Antibody mutations against a Streptomyces STAS domain protein

A largely helical surface that mixes leucines with charged side chains poses a chemical problem: a binder must cover the nonpolar groups without stranding charges away from water. Here the surface belongs to a STAS domain protein from Streptomyces, and the binder is an antibody Fv. All structures and binding effects below are inferred by computation, not observed experimentally.

Target sequence: MNADRYDYLDLVTTVDGSGVARIRLGGELDWETADDLTAAARSCLTADPPPRRLRLDCAGLTLCDSLGLAALLMIHRKAGETGTPLHLDNRPPLLDRLLELTGTAYLFATAEEAGGRMAAAEQAAATRPAPPPPPSS

Starting antibody: VH: QVQLVQSGAEVKKPGASVKVSCKASGYTFTNFFMNWMRQAPGQGLEWMGWILPDYGITKYADKFQGRVTFTLDTSISTAYMELSRLRSDDTAVYYCARLVVDRMALDYWGQGTLVTVSS VL: DVVMTQSPLSLPVTLGQPASISCRSSQSLFDPLLPTYLHWYLQKPGQSPQLLIYKVSNRYSGVPDRFSGSGSGTDFTLKISRVEAEDVGVYYCMQANEIPLTFGQGTKLEIK

Folding the sequences together gives this model.
């Protein structure tokens, strides 16, 4: 009975001809499902050759808890270790609000968002050339 | 079973620093924000800030910015709060507490650490 | 910062009688995307705070059903249907919809 999963995360992984890896997320990212996402992302990031970038399509994401956020942060760190740009595409407003509330939104900013937010931190980013997202301090 | 166990009471002189530890057990330390609060004698609770273990992301309440530093030793599941340039009005019980993000709630608290600052 | 104002600050109650504590925020805690993160804590004498009610009305594990929470927007209430001796302590509301996290001043509940 309790072994049945009532929360669910559907993951669909593709790699296109230009070397972009994509993981489409559908459902709940939480303590029961976070390991599934980190495993999928690790598989993409450790490919030979590694992808040019990793995109997480978050359009279907309906919930993210502490462990879900921890998974996204861990994936960001691992992508940085391999020099692989990470994007969170189609973030639902729930996820955006959660990232803002927790102070972690800057890690996943787009180039346009990063440009606007980099006014104070641009010097640090310029001295440590980084992939498209702003540097994590 | 979740537990947060803090270091013992401290007596300090004005101008000194104090470092309080908070050892976590019973859960995966790196998966939750660790928060610090304080409570001056006979007063209410005041949030000092948080740290996200593993990534080391911190947020400090403006009042403490520049005087407080949160650090971690993830190998022993321990968080630290260091408060510098102590004043007599920093006398308080200091608490660590775990934040559960889906609730944004402090569900487990340490036992508290009394820091007394007197000349 | 969101200022949380509790009323009353001191609450003497006869055993077995109801108690009610008000918490008002300086701005609405309504969010179209997130829950209202209004919580209640009890600090019993000589103890650290413990979570009673989270997200306005949800009782934390092990909290007796004589405790209930309600409210929305800027106005929130904690009720105890029949006060028991073990309910003595200071009650705090807290909001987590905005950073910094902020607490009410506390309501000290005592038995007459």

The prefixes H: and L: mark the antibody's heavy and light chains, and unprefixed residues belong to the target. Numbering is sequential along each chain. Each mutant is compared with the parent sequence, the best design so far.

1. What do H:Asn31Glu and L:Leu34Tyr do together? Computed binding goes down. In the parent sequence, H:Asn31 rests against Leu67 and L:Leu34 against Arg97. Added charge beside a leucine or added bulk beside the arginine could be responsible, but the mutant cannot be placed reliably.

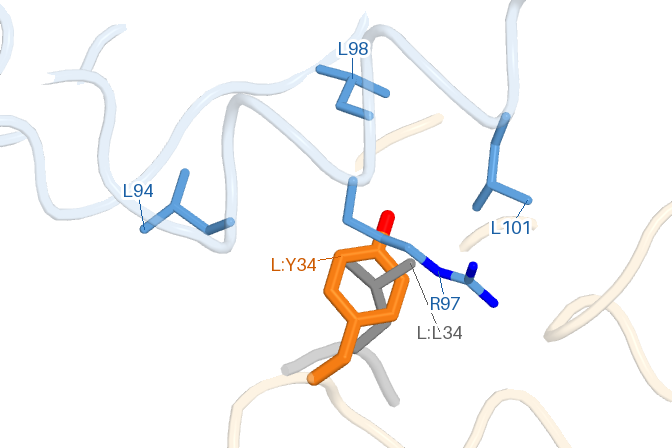
L:Leu34Tyr is shown near Leu94 and Arg97, with the old side chain gray, the new one orange and target residues blue. Dashes in these pictures mark polar contacts in a single prediction; only those that persist from model to model count as bonds in the text.

2. How does H:Tyr55Val fare with H:Asp102Ala? The pair underperforms in silico. H:Tyr55 lies against Leu73, Arg77 and Leu107 and hydrogen-bonds to His76, while H:Asp102 touches Asp65. Shorter side chains may forfeit these contacts, though the new arrangement is uncertain.

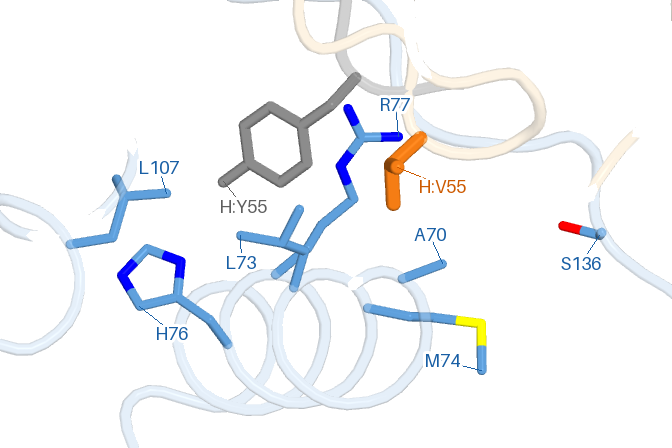
H:Tyr55Val is shown with Leu73, His76, Arg77 and Leu107.

3. What about H:Tyr55Asn with L:Leu33Asp? This combination is predicted to be damaging. It replaces the ring covering Leu73 and Leu107, and the leucine touching Pro93, with small polar groups. Lost nonpolar contact is plausible, but no dependable structure confirms it.

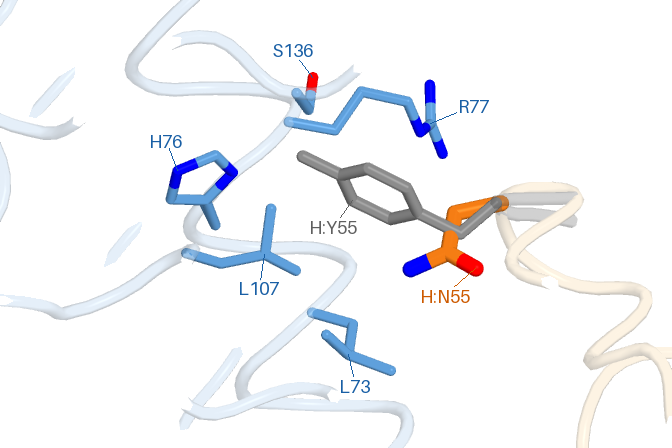
H:Tyr55Asn is overlaid on the parent's pose near Leu73, His76 and Arg77.

4. Does L:Asn97Asp alone make a difference? Computed binding is about level, and the parent sequence stays. Both residues make a backbone hydrogen bond with Arg97, and the added charge forms no salt bridge. Elsewhere, H:Tyr55 gains packing against His76.

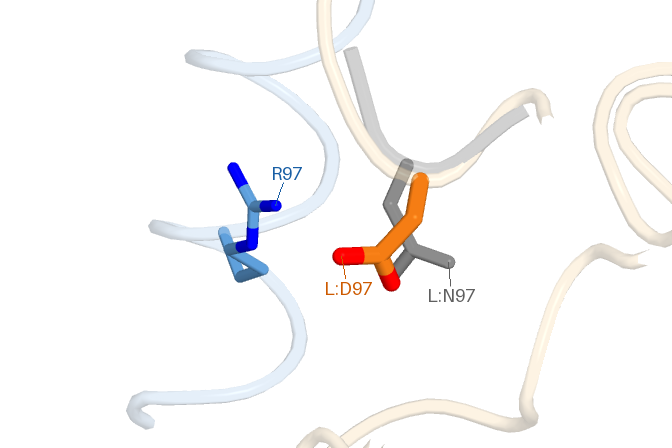
L:Asn97Asp is shown beside Arg97.

5. What follows from H:Ile57Trp plus L:Leu34Ala? Computed binding goes down sharply. Tryptophan may crowd the place where H:Ile57 meets Leu107, and alanine may lose the contact L:Leu34 makes with Arg97. Without a trustworthy pose, both remain conjecture.

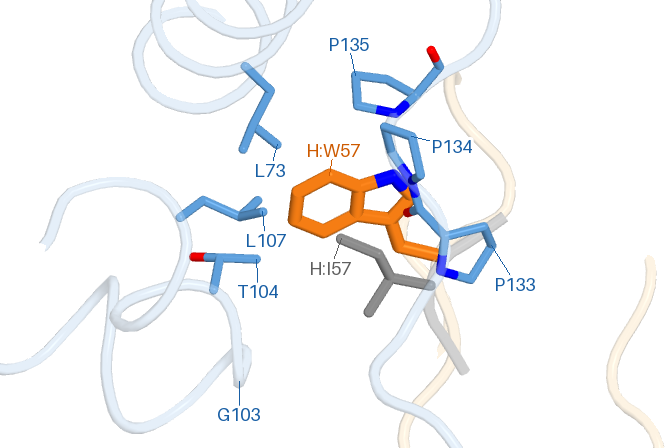
H:Ile57Trp appears with Leu73, Thr104 and Leu107.

6. How does H:Asp54Met compare? It outperforms in silico and becomes the parent sequence. This CDR-H2 position gives up a salt bridge with Arg77, instead lying against Ala70, Leu73 and Met74 and making a backbone hydrogen bond with Arg77. Burying that nonpolar patch apparently outweighs losing both the bridge and the contact between H:Asn31 and Leu67.

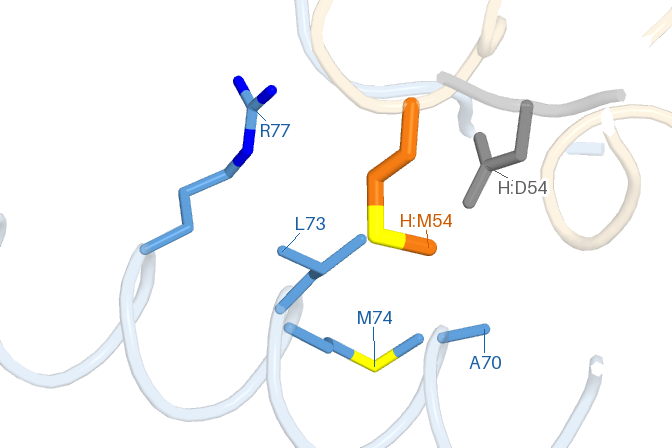
H:Asp54Met is shown among Ala70, Leu73, Met74 and Arg77.

7. What is the effect of H:Thr30Ile with L:Tyr37Arg? The pair is predicted to be tolerated, with no clear gain, and is not kept. H:Ile30 trades threonine's contact with Pro135 for a graze of Met74 and Arg77. L:Arg37 gives up Leu101 and brings positive charge near Arg97. H:Asn31 regains Leu67, perhaps offsetting these costs.

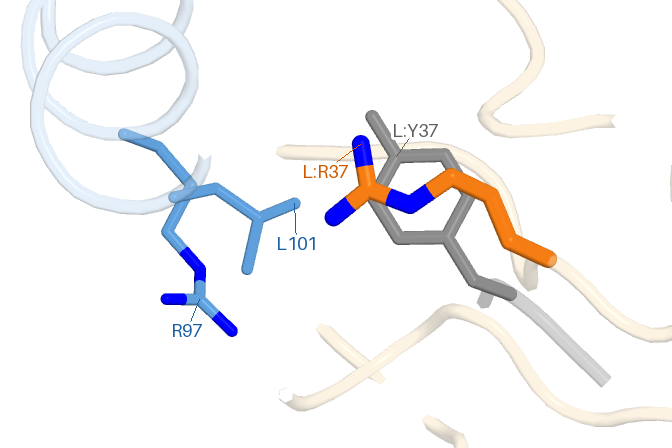
L:Tyr37Arg appears with Arg97 and Leu101.

8. And H:Met104Leu with L:Tyr37Val? This mutant underperforms in silico. Both original residues press against Leu101, which shorter, branched replacements may struggle to reach. The modelled complex is too uncertain to tell.

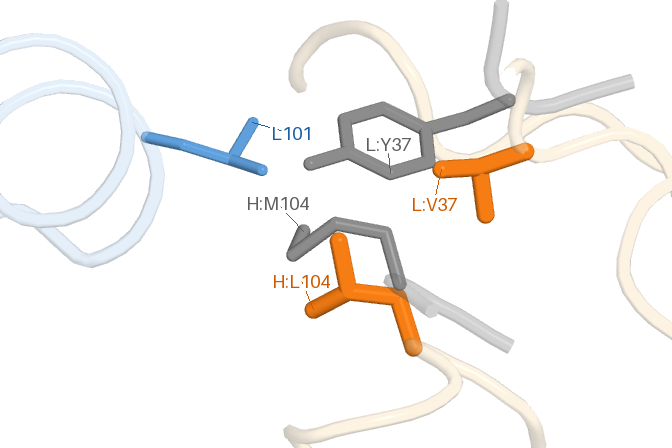
H:Met104Leu and L:Tyr37Val are shown with Leu101.

9. What happens with H:Asn31Val and H:Tyr55Glu? Computed binding goes up greatly, and both mutations are carried forward. In CDR-H1, H:Val31 keeps asparagine's contact with Ala70 and adds Leu67, a nonpolar match. H:Glu55 surrenders tyrosine's hydrogen bonds and its contact with Leu107, but still meets Leu73 and forms a salt bridge with Arg77. Elsewhere, H:Trp50 reaches Leu101, L:Glu98 pairs with Arg97, and H:Phe32 leaves Leu67. Neither mutation can be credited alone.

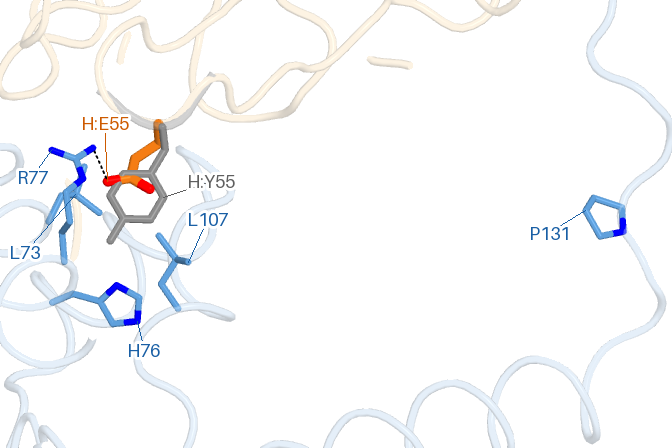
H:Tyr55Glu is shown with Leu73, His76, Arg77 and Leu107.

10. How does H:Phe32Leu perform? It is predicted to be damaging. Phenylalanine sits against Ser66, which leucine scarcely reaches. The pose shifts and H:Val101 loses Asp65, suggesting that the ring helps seat the antibody.

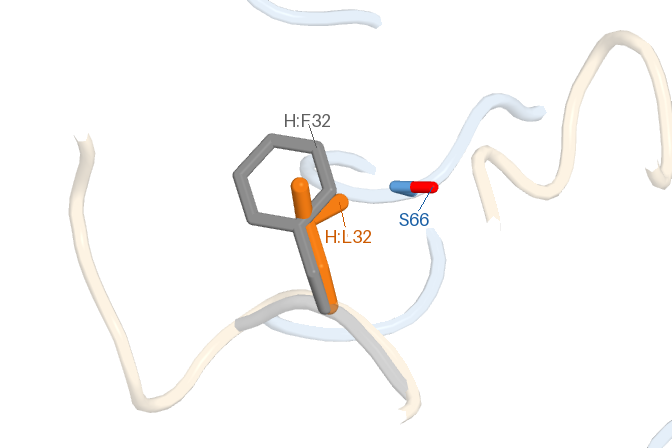
H:Phe32Leu is shown at Ser66, with the parent overlaid on the new pose.

11. What comes of H:Phe32Tyr with H:Met54Phe? The mutant underperforms badly in silico. H:Tyr32 retains Ser66, while H:Phe54 keeps Leu73 and Met74 but leaves Ala70 and leans on Arg77. L:Asn97 also loses its hydrogen bond with Arg97. A rigid ring may fit the patch less well than methionine, although the mutations are not separated here.

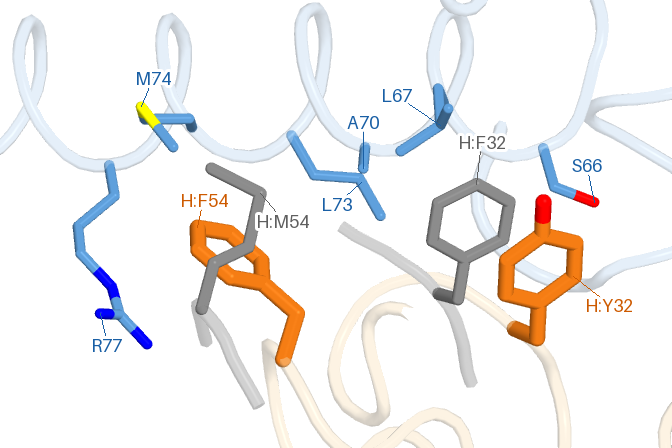
H:Met54Phe and H:Phe32Tyr appear with Ser66, Ala70, Leu73, Met74 and Arg77.

12. How do H:Met54Tyr and H:Leu99His fare? They are predicted to be severely damaging. A bulky, more polar ring replaces the methionine on Ala70, Leu73 and Met74, and histidine replaces a CDR-H3 leucine that only brushes Ser66. No reliable pose emerges to show which matters more.

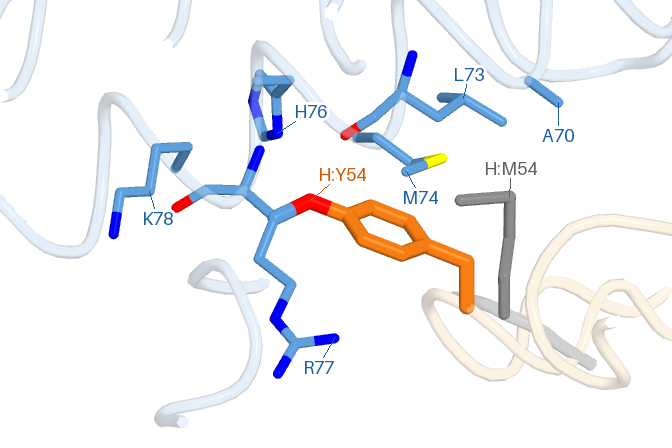
H:Met54Tyr is shown with Ala70, Leu73, Met74 and Arg77.

13. What if H:Met54Gly accompanies H:Glu55Arg? Computed binding drops steeply. Glycine abandons the nonpolar patch and hardly meets Arg77. H:Arg55 still touches Leu73, but puts a positive charge beside Arg77 in place of the salt bridge. Lost packing and repulsion probably both contribute.

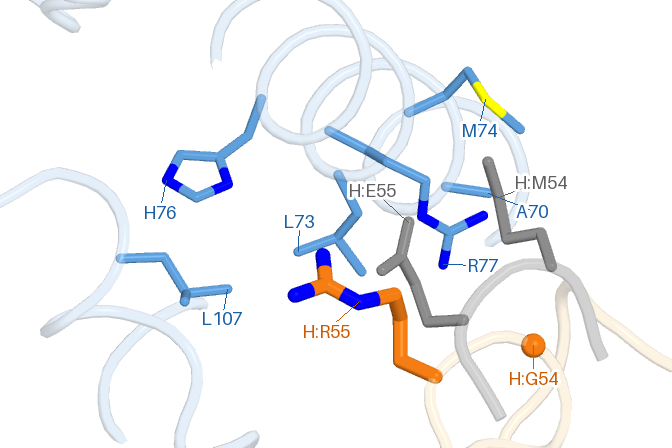
H:Glu55Arg and H:Met54Gly appear with Ala70, Leu73, Met74 and Arg77.

14. Does the extra carbon of H:Val101Leu matter? The mutant underperforms by a wide margin in silico. Leucine keeps valine's contacts with Asp65, Ser66 and Leu98, including the backbone hydrogen bond with Ser66, and adds Leu69. These contacts do not explain the loss, though this CDR-H3 position may be too tight for leucine.

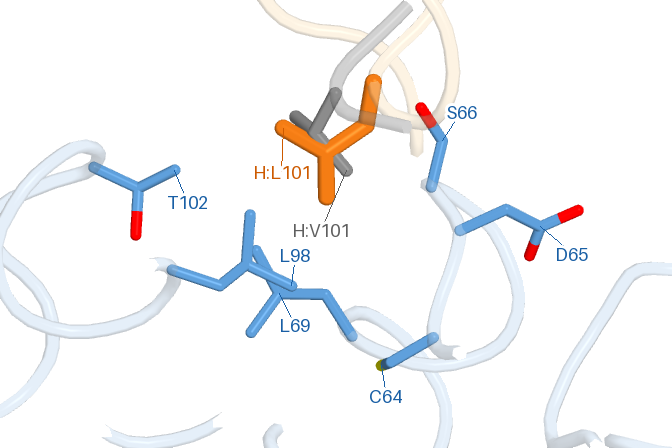
H:Val101Leu is shown among Asp65, Ser66, Leu69 and Leu98.

15. Where do H:Asp102Leu and L:Leu33Thr lead? Computed binding goes far down. H:Leu102 keeps Asp65 and adds Leu63, while L:Thr33 keeps Pro93 and adds Arg97. However, H:Trp50 loses Leu101, L:Leu34 loses Leu94, and L:Asn97 loses its bond with Arg97, so the local gains may come at the wider interface's expense.

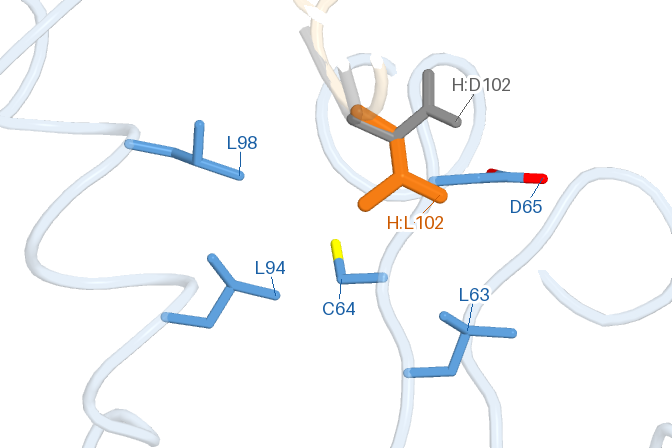
H:Asp102Leu appears with Leu63, Asp65 and Leu94.

16. What about H:Val100Thr with H:Asp102Glu? They are predicted to be tolerated, without displacing the parent sequence. H:Thr100, like valine, only skims Ser66. H:Glu102 gains hydrogen bonds to Ser66 but sits near the like charge of Asp65, while H:Trp50 loses Leu101 and L:Leu34 loses Leu94. The gains and costs seem to cancel.

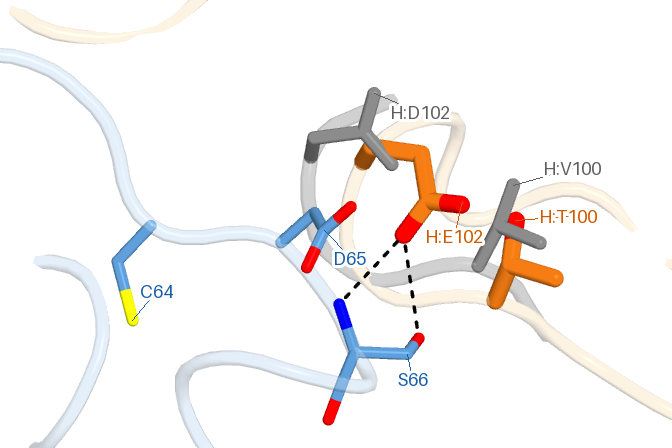
H:Asp102Glu and H:Val100Thr are shown with Cys64, Asp65 and Ser66.

17. What results from combining H:Phe32Tyr and L:Asn97Asp? The pair is predicted to be advantageous and is kept. H:Tyr32 still rests on Ser66 and L:Asp97 retains the backbone hydrogen bond with Arg97, while L:Glu98 loses its salt bridge, so the contacts leave the gain unexplained. The result does make H:Met54Phe the likelier culprit in mutant 11.

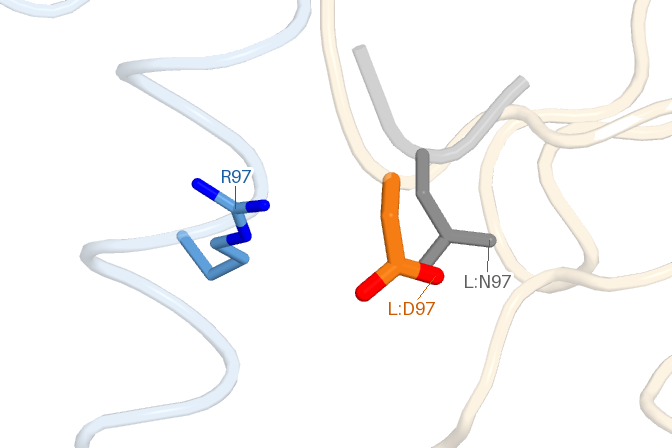
L:Asn97Asp is drawn with Arg97.

The best design overall is mutant 17, which carries H:Asn31Val, H:Phe32Tyr, H:Asp54Met, H:Tyr55Glu and L:Asn97Asp and far outperforms the starting antibody in silico.

Final antibody: VH: QVQLVQSGAEVKKPGASVKVSCKASGYTFTVYFMNWMRQAPGQGLEWMGWILPMEGITKYADKFQGRVTFTLDTSISTAYMELSRLRSDDTAVYYCARLVVDRMALDYWGQGTLVTVSS VL: DVVMTQSPLSLPVTLGQPASISCRSSQSLFDPLLPTYLHWYLQKPGQSPQLLIYKVSNRYSGVPDRFSGSGSGTDFTLKISRVEAEDVGVYYCMQADEIPLTFGQGTKLEIK

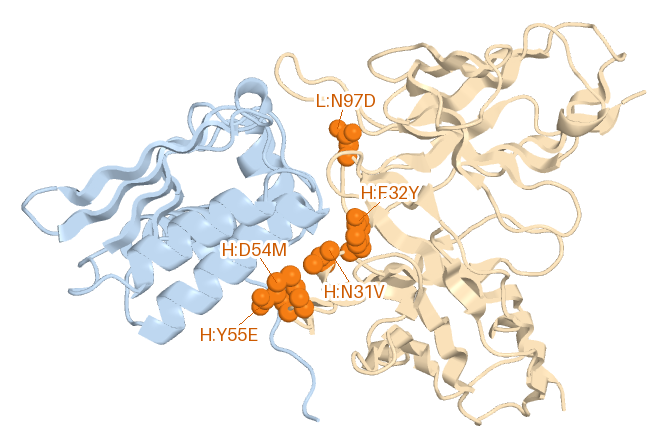
The final complex shows the target in pale blue, the antibody in pale orange and the mutated side chains as orange spheres.

The predictions favor closely fitted nonpolar contacts along the target's helices, with an acidic partner for Arg77. On the stretch from Ser66 to Arg77, that means an aromatic ring at H:32 and flexible methionine at H:54, along with a small nonpolar residue at H:31 and glutamate at H:55, which are supported as a pair. Compact H:Val101 suits the space by Asp65, Ser66 and Leu98.

In the final model, H:Phe33, H:Trp50, H:Met104 and L:Tyr37 cover the Leu101 and Thr102 patch with large hydrophobic side chains. Nonpolar L:Leu33, L:Leu34 and L:Pro35 cover the area around Pro93 and Leu94, and L:Asp97 makes a backbone hydrogen bond with Arg97.

The predictions disfavor leucine at H:32 or H:101. On the weaker evidence of paired mutations, they also disfavor rings or glycine at H:54, positive charge at H:55, and trimming the side chains around Leu101.